# Side-chain substitutions in a nanobody against a stress-response A/B barrel protein

The target was a stress-response A/B barrel domain-containing protein from leotiomyceta, possibly a single domain of it.

Target sequence: MASKQIHRVTMFKIPSPVDQKRLIDLYRGLPDRALKDGKRYILSAAVGPTFDDARNQGYTLAAFTMFETEDDMKYYDEQCSEHAEIKKLARSLQIPKPMMVYFQNAL

The starting binder was a nanobody (VHH) of 115 residues: QVQLQESGGGLVQPGGSLRLSCAASGSISSIDALGWYRQPPGKQREWVATISRSGSTKYADSVKGRFAISRDNAKNTVYLQMNDLKPEDTAVYYCNAYTPSLESWGQGTQVTVSS

A model of the two together, with the target as the first chain:
């Protein structure tokens, strides 16, 4: 039936390819490593450098994460240690704040 | 645990050239990314250039066309050829080797471009 899952897109303006790679490495295996109450809670994750395209607006890396509920995404933002490492690295890169949007599938 | 040592820095006039070398204590042939960063006076460290394992190169816009990065895996050395140097290129230059399991930084070499 219709999904209430949360789709989250985060995009970064990271000029250095090696810094992009550092961040990608923290996303690697994220659904397997990140736990809420001892259980996996991230339904899927994807991350990659953006292709060269005039419409990319300077964003160089895109990440996708999916959650069963908004409460799971709140845990991701506020308590997840794996996500905290991602945020710590991103802050150290001295880049503009990433763009983040989240939504439920309307189809 | 590769140790890195930069050399080749110094004082140069605007428009001049320098070649930086970064000697590694071990094999660099399997290293995912080798590169150069710099820290200008009073500013944060910024990326300059990267060379991949396959030899593909990328440059920051501020140095593109003037700087060239290269690697010599047989000598375990990375180079940065710097041409048409400008006062804004004044910085401590750091060599960097990145792998998912271990990242190494050199101690840095000072480049000063003074009119």
């Amino acid at each position: 039936m219709a999904s209430k899952q949360i789709h989250r897109v985060t995009m970064f303006k990271i000029p250095s390819p090696v810094d992009q790679k550092r961040l990608i490495d923290l996303y690697r295996g994220l659904p397997d490593r990140a736990l809420k109450d001892g259980k996996r809670y991230i339904l899927s994750a994807a991350v990659g450098p953006t292709f060269d395209d005039a419409r990319n607006q300077g964003y160089t890396l895109a990440a996708f994460t999916m959650f069963e509920t908004e409460d799971d995404m709140k845990y991701y933002d506020e308590q997840c240690s794996e996500h905290a490492e991602i945020k710590k690295l991103a802050r150290s890169l001295q880049i503009p704040k990433p763009m983040m949007v989240y939504f439920q599938n309307a189809l | 645990q590769v140790q890195l040592q930069e050399s080749g820095g110094g004082l140069v006039q605007p428009g001049g050239s320098l070649r930086l070398s970064c000697a590694a204590s071990g094999s660099i042939s399997s290293i995912d990314a080798l590169g150069w960063y710099r820290q200008p006076p009073g500013k944060q460290r910024e990326w300059v250039a990267t060379i991949s394992r396959s030899g593909s190169t990328k440059y920051a816009d501020s140095v593109k066309g003037r700087f060239a990065i290269s690697r010599d895996n047989a000598k375990n050395t990375v180079y940065l050829q710097m041409n048409d140097l400008k006062p804004e290129d004044t910085a401590v230059y750091y060599c960097n080797a990145y792998t998912p399991s271990l990242e190494s930084w050199g101690q840095g070499t000072q480049v000063t471009v003074s009119s």

The site on the target comprised loop residues Pro15 and Ser16, a helical stretch presenting Pro17, Val18, Asp19, Lys21, Arg22 and Asp25, and Gln94 in another loop. Numbering is sequential along each chain and follows no antibody scheme. All structures and outcomes were computational predictions, untested by experiment. Each mutant was built on, and compared with, the best design so far, here called the working design.

## 1. Position 103

The first mutant had aspartate in place of Glu103, a CDR3 residue salt-bridged to the target's Arg22. Predicted binding rose sharply, and this became the working design. The bridge persisted, although the binder's Gln44 lost its hydrogen bond to the target's Gln94. The shorter side chain may have held its charge against the arginine with less flexibility to surrender.

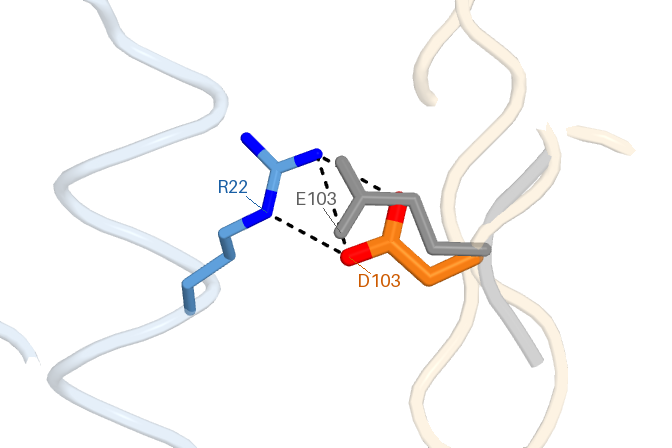
Aspartate in place of Glu103 beside Arg22, with the old side chain gray, the new one orange and target residues blue. Here and below, any dashes link polar atoms that lie close in one sampled model; a bond that most other predictions lack is treated as absent in the text.

## 2. Position 96

Aspartate was put in place of Asn96, which hydrogen-bonded to the target's Arg22 from CDR3. Taken on its own, this substitution appeared to disfavor binding strongly in the model. No reliable pose emerged. Although an acid can pair with arginine, a second one near the binder's Asp103 may have crowded negative charge together.

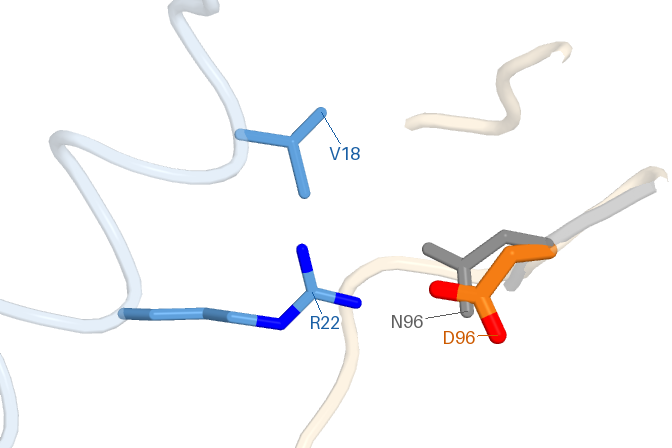
Aspartate in place of Asn96, overlaid on the earlier pose, with target Val18 and Arg22.

## 3. Position 58

Glycine in place of Lys58 removed a CDR2 side chain that lay against the target's Pro17. The change decreased the binder's predicted affinity. Gly58 made no lasting contact, and new packing between the binder's Asp32 and the target's Lys21 did not compensate. The lysine's hydrocarbon stem had probably helped cover the proline ring.

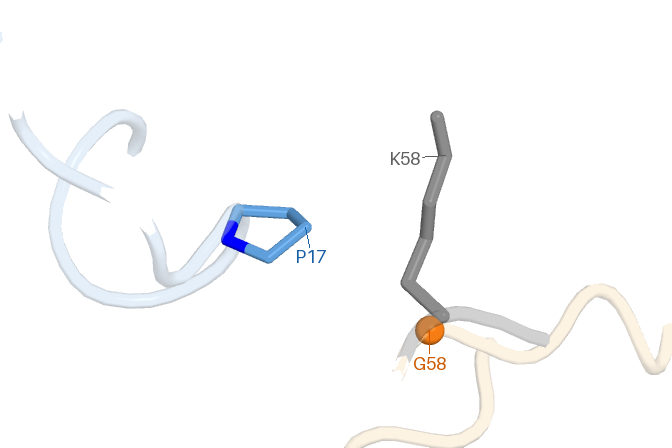
Glycine in place of Lys58, with target Pro17.

## 4. Positions 32 and 98

This mutant combined isoleucine in place of Asp32 (CDR1) with arginine in place of Tyr98 (CDR3). The aspartate had only grazed the target's Lys21, whereas the tyrosine packed against Val18, Lys21 and Arg22 and hydrogen-bonded to Asp25. The modelled complex was about equally stable, and the working design stood. The pose differed, however: Ile32 had no steady partner, and Arg98 lay against the target's Arg40 despite their like charges. The result therefore did not show that arginine could do the tyrosine's job.

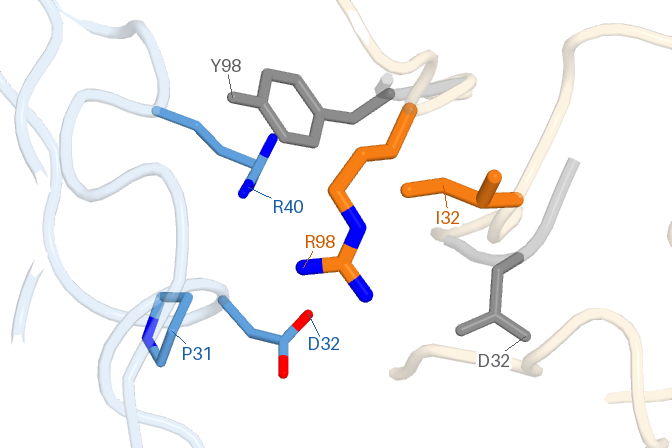
Isoleucine in place of Asp32 and arginine in place of Tyr98, the old binder overlaid on the new pose, with target Pro31, Asp32 and Arg40.

## 5. Positions 32 and 33

CDR1 received leucine in place of Asp32, which skimmed the target's Lys21, and histidine in place of Ala33, which touched Val18. Predicted affinity was severely compromised. The binder found no convincing placement, leaving no contacts to explain the loss or assign it to either substitution.

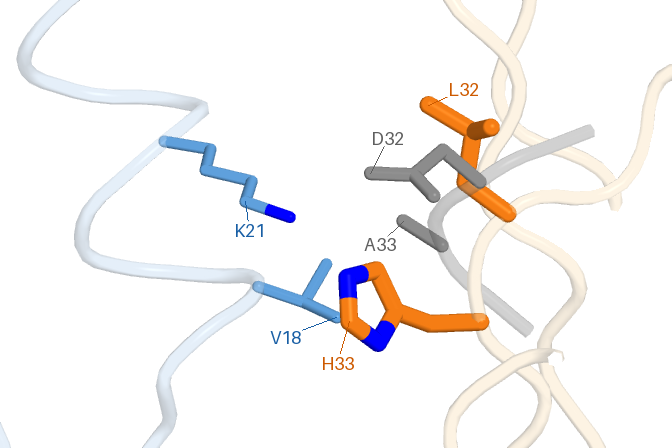
Leucine in place of Asp32 and histidine in place of Ala33, with target Val18 and Lys21.

## 6. Position 33

Phenylalanine in place of Ala33 enlarged a side chain resting on the target's Val18. Were the binder to adopt it, the expected result would be little change in binding, so it was not kept. The ring reached Lys21 as well as Val18, suggesting that there was room for bulk but little reward in this setting.

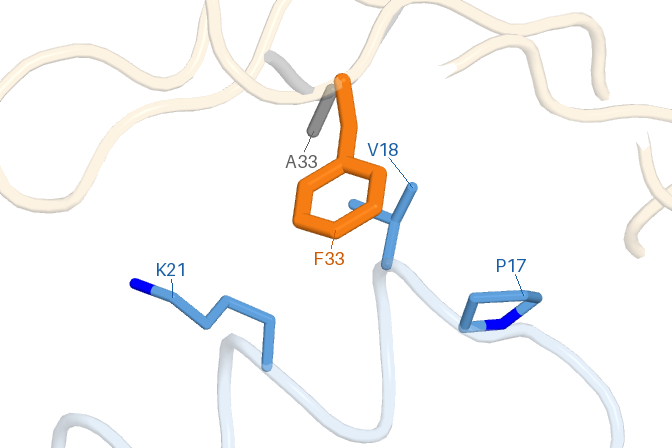
Phenylalanine in place of Ala33, with target Pro17, Val18 and Lys21.

## 7. Position 98

Histidine was tried in place of Tyr98, whose ring covered the target's Val18, Lys21 and Arg22 while its hydroxyl bonded to Asp25. Binding dropped steeply, according to the model. No dependable pose remained, perhaps because the smaller, more polar ring could reproduce neither the packing nor the reach.

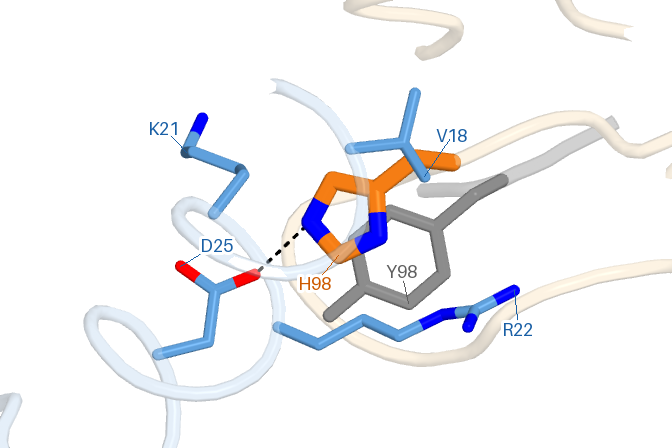
Histidine in place of Tyr98, with target Val18, Lys21, Arg22 and Asp25.

## 8. Position 103

Serine in place of Asp103 altered the salt-bridge partner of the target's Arg22. By itself, this was predicted to disfavor binding heavily. The model could not place the binder with confidence, consistent with a neutral hydroxyl being a poor substitute for a carboxylate.

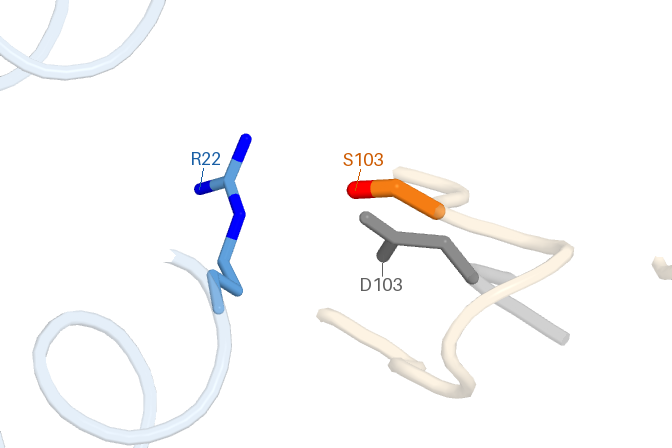
Serine in place of Asp103, with target Arg22.

## 9. Positions 58 and 103

Leucine was introduced in place of both Lys58, which packed on the target's Pro17, and Asp103, which paired with Arg22. Together they greatly decreased computed affinity. No pose was trustworthy. Losing the acid could have sufficed, given the serine mutant, so the effect of Leu58 remained unknown.

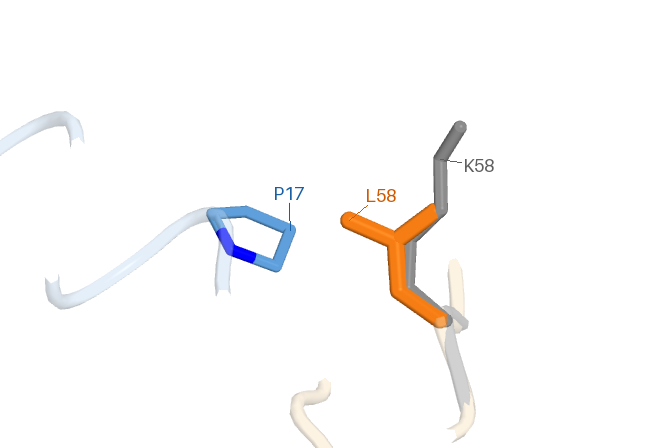
Leucine in place of Lys58, overlaid on the earlier pose, with target Pro17.

## 10. Position 98

Phenylalanine in place of Tyr98 removed only the hydroxyl that bonded to the target's Asp25. The predicted complex was less stable. The ring still covered Val18, Lys21 and Arg22, but the hydrogen bond was gone, as was the packing of the binder's Ala33 and Thr50 on Val18 and its Pro100 on Asp25. The hydroxyl thus seemed to help seat neighboring residues too.

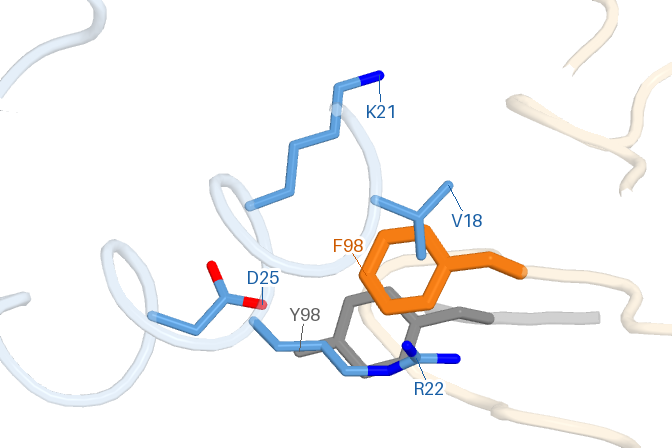
Phenylalanine in place of Tyr98, with target Val18, Lys21, Arg22 and Asp25.

## 11. Positions 33 and 50

Proline in place of Ala33 accompanied serine in place of Thr50 (CDR2); both original residues touched the target's Val18. Predicted affinity was essentially unaltered, and neither was retained. Pro33 met Pro17, Val18 and Lys21, Ser50 met Pro17 instead of Val18, and the binder's Gln44 regained its bond to Gln94. Gains and losses may have cancelled.

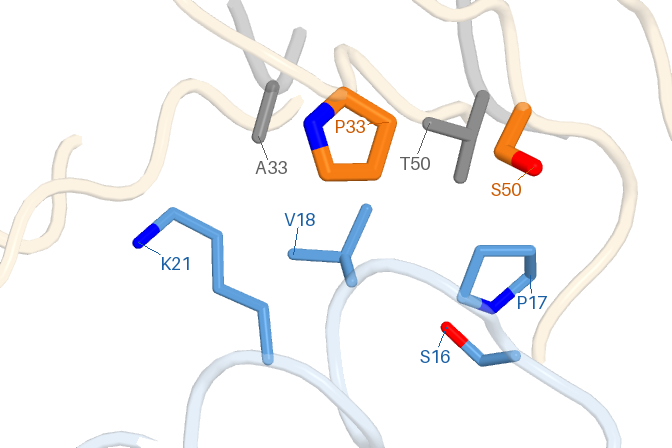
Proline in place of Ala33 and serine in place of Thr50, with target Ser16, Pro17, Val18 and Lys21.

## 12. Positions 96 and 98

Histidine in place of Asn96 and proline in place of Tyr98 changed two contacts with the target's Arg22, along with the tyrosine's hold on Val18, Lys21 and Asp25. A binder carrying both would be expected to lose much of its binding. No credible pose was found, and the two effects could not be separated.

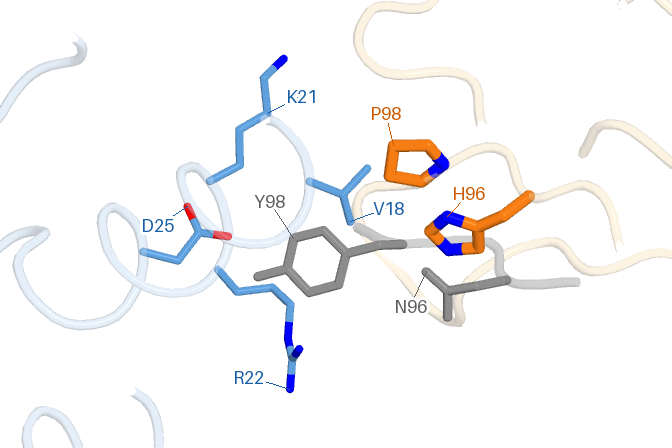
Histidine in place of Asn96 and proline in place of Tyr98, with target Val18, Lys21, Arg22 and Asp25.

## 13. Position 50

Phenylalanine was tried in place of Thr50, which lay against the target's Val18. Modelled binding rose, and the mutant became the working design, now carrying Phe50 and Asp103. The ring packed on both Pro17 and Val18, probably burying this nonpolar patch more fully than threonine could.

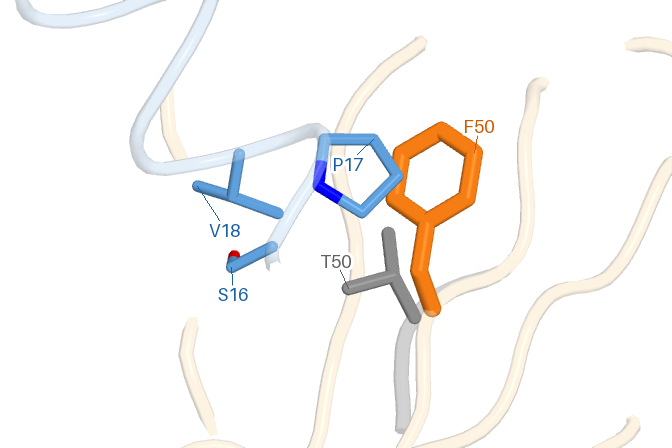
Phenylalanine in place of Thr50, with target Ser16, Pro17 and Val18.

## 14. Position 98

Aspartate in place of Tyr98 put an acid where the ring had contacted the target's Val18, Lys21, Arg22 and Asp25. This substitution alone appeared highly unfavorable to predicted binding. The pose became uncertain. Despite the basic residues nearby, aspartate offered little packing surface and may have been repelled by Asp25.

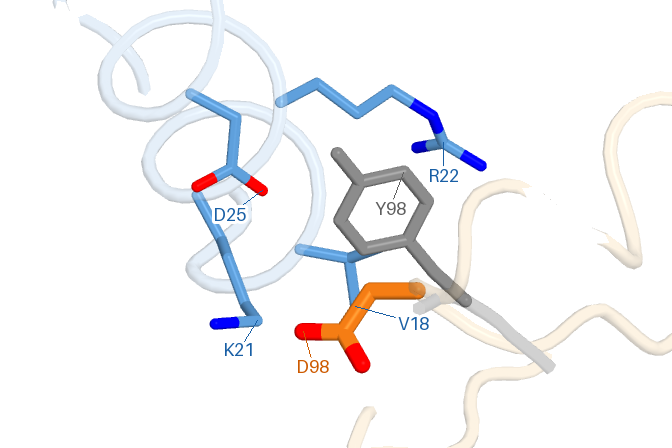
Aspartate in place of Tyr98, overlaid on the earlier pose, with target Val18, Lys21, Arg22 and Asp25.

## 15. Position 98

Proline in place of Tyr98, the residue spanning the target's helix from Val18 to Asp25, was next examined alone. It greatly decreased the binder's predicted affinity. Pro98 still touched Val18, Lys21 and Arg22, and the binder's Asp32 now packed on Lys21, but the bond to Asp25 was absent. The small ring probably covered less surface and may have strained the backbone.

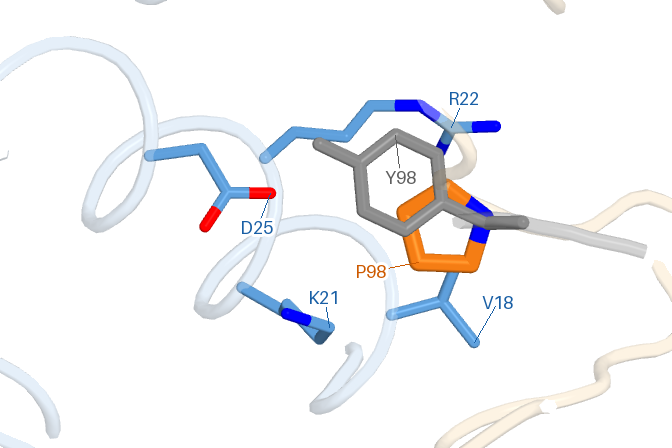
Proline in place of Tyr98, with target Val18, Lys21, Arg22 and Asp25.

## 16. Position 103

Tryptophan in place of Asp103 exchanged the acid facing the target's Arg22 for a large aromatic group. The computed complex was far less stable. Trp103 packed on Val18 and Arg22, but the pose shifted, and the binder's Tyr37 and Asn96 both lost their hydrogen bonds to Arg22. Added packing apparently could not replace that polar network.

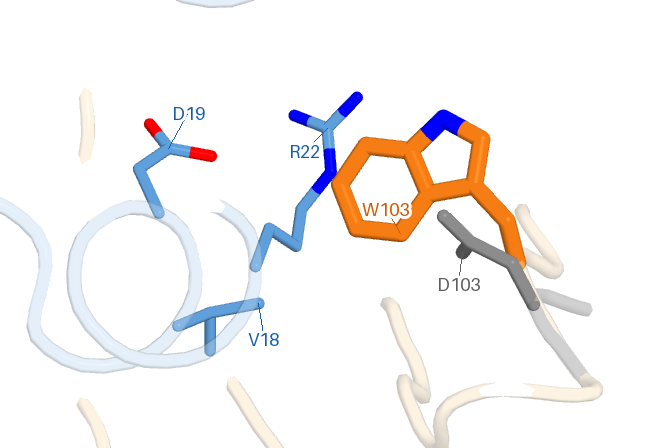
Tryptophan in place of Asp103, with target Val18, Asp19 and Arg22.

## 17. Positions 33 and 34

Phenylalanine in place of Ala33, which touched the target's Val18, was paired with isoleucine in place of Leu34, a CDR1 residue without steady target contact. Predicted affinity improved, and both entered the working design. Phe33 packed on Pro17, Val18 and Lys21, while Ile34 brushed Val18. Phe33 had earlier been neutral, so Ile34, the since-acquired Phe50, or both may have helped it settle; no mutant distinguished these possibilities.

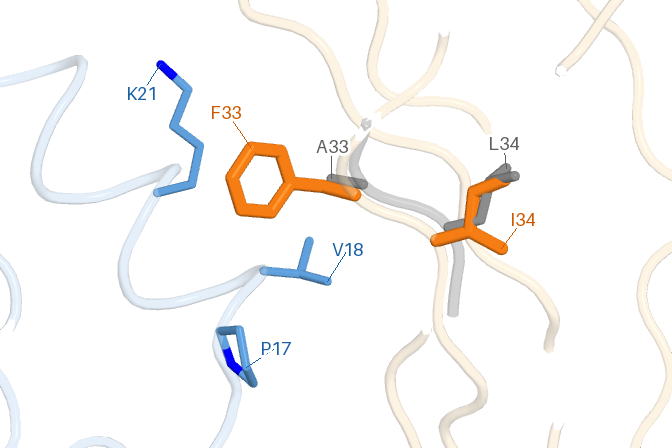
Phenylalanine in place of Ala33 and isoleucine in place of Leu34, with target Pro17, Val18 and Lys21.

## 18. Positions 98 and 103

Phenylalanine in place of Tyr98 and glycine in place of Asp103 removed the groups bonding to the target's Asp25 and Arg22, respectively. Adopting both would, by prediction, bring a large loss of binding. No well-defined pose survived, in keeping with earlier single substitutions at each position.

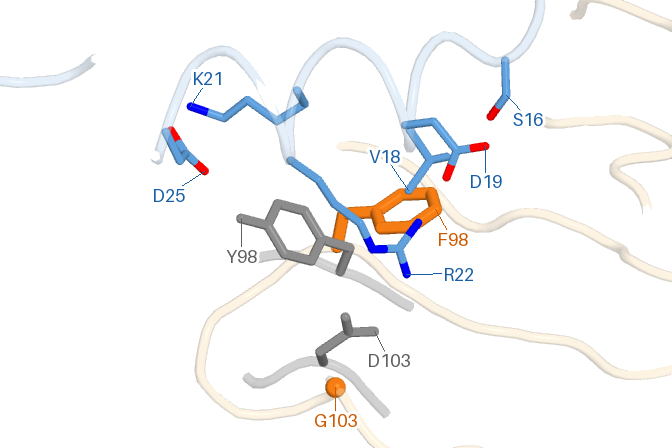
Phenylalanine in place of Tyr98 and glycine in place of Asp103, overlaid on the earlier pose, with target residues including Arg22 and Asp25.

## 19. Position 103

Glutamate in place of Asp103 restored the original partner of the target's Arg22. Predicted binding fell sharply. The salt bridge still formed, so the contacts alone did not explain the loss, but agreement with the first mutant suggested that side-chain length mattered as well as charge.

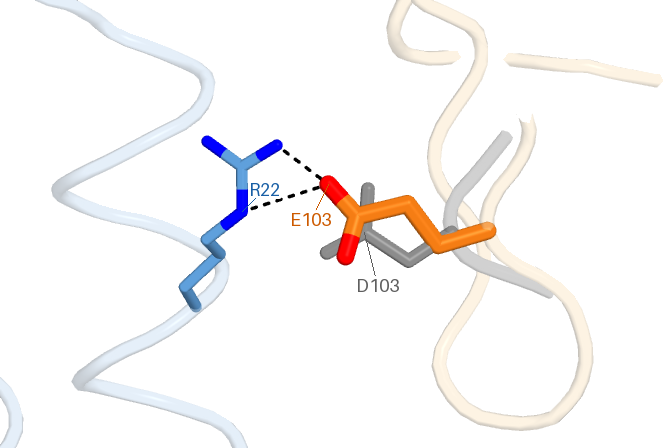
Glutamate in place of Asp103, with target Arg22.

## What the predictions favored

The best design was mutant 17, carrying Phe33, Ile34, Phe50 and Asp103. Its interface was modelled confidently, and its predicted binding far exceeded that of the starting nanobody.

Final sequence: QVQLQESGGGLVQPGGSLRLSCAASGSISSIDFIGWYRQPPGKQREWVAFISRSGSTKYADSVKGRFAISRDNAKNTVYLQMNDLKPEDTAVYYCNAYTPSLDSWGQGTQVTVSS

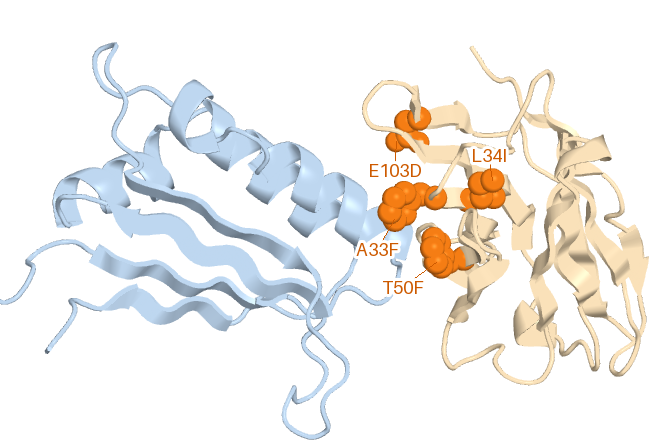
The final complex, with the target pale blue, the binder pale orange and the side chains that differ from the start as orange spheres.

Around the target's Arg22, the predictions favored a short acid at binder position 103 and a neutral amide at 96. At 98 they favored tyrosine, whose ring covered the helix while its hydroxyl reached Asp25. The nonpolar Pro17 and Val18 suited phenylalanine at 50, joined by phenylalanine at 33 in the company of Ile34, with Lys58 flanking Pro17.

The framework also contributed: Tyr37 hydrogen-bonded to the target's Ser16, Asp19 and Arg22, Trp47 packed on Pro15, Ser16 and Pro17, and Gln44 bonded to Gln94. These three, like Pro100 beside the target's Asp25, were never varied, so their preferences remained untested.

The predictions argued against lengthening or neutralizing Asp103, adding an acid at 96, stripping the side chain from 58, or replacing Tyr98 with a residue unable to both pack on the helix and bond to Asp25.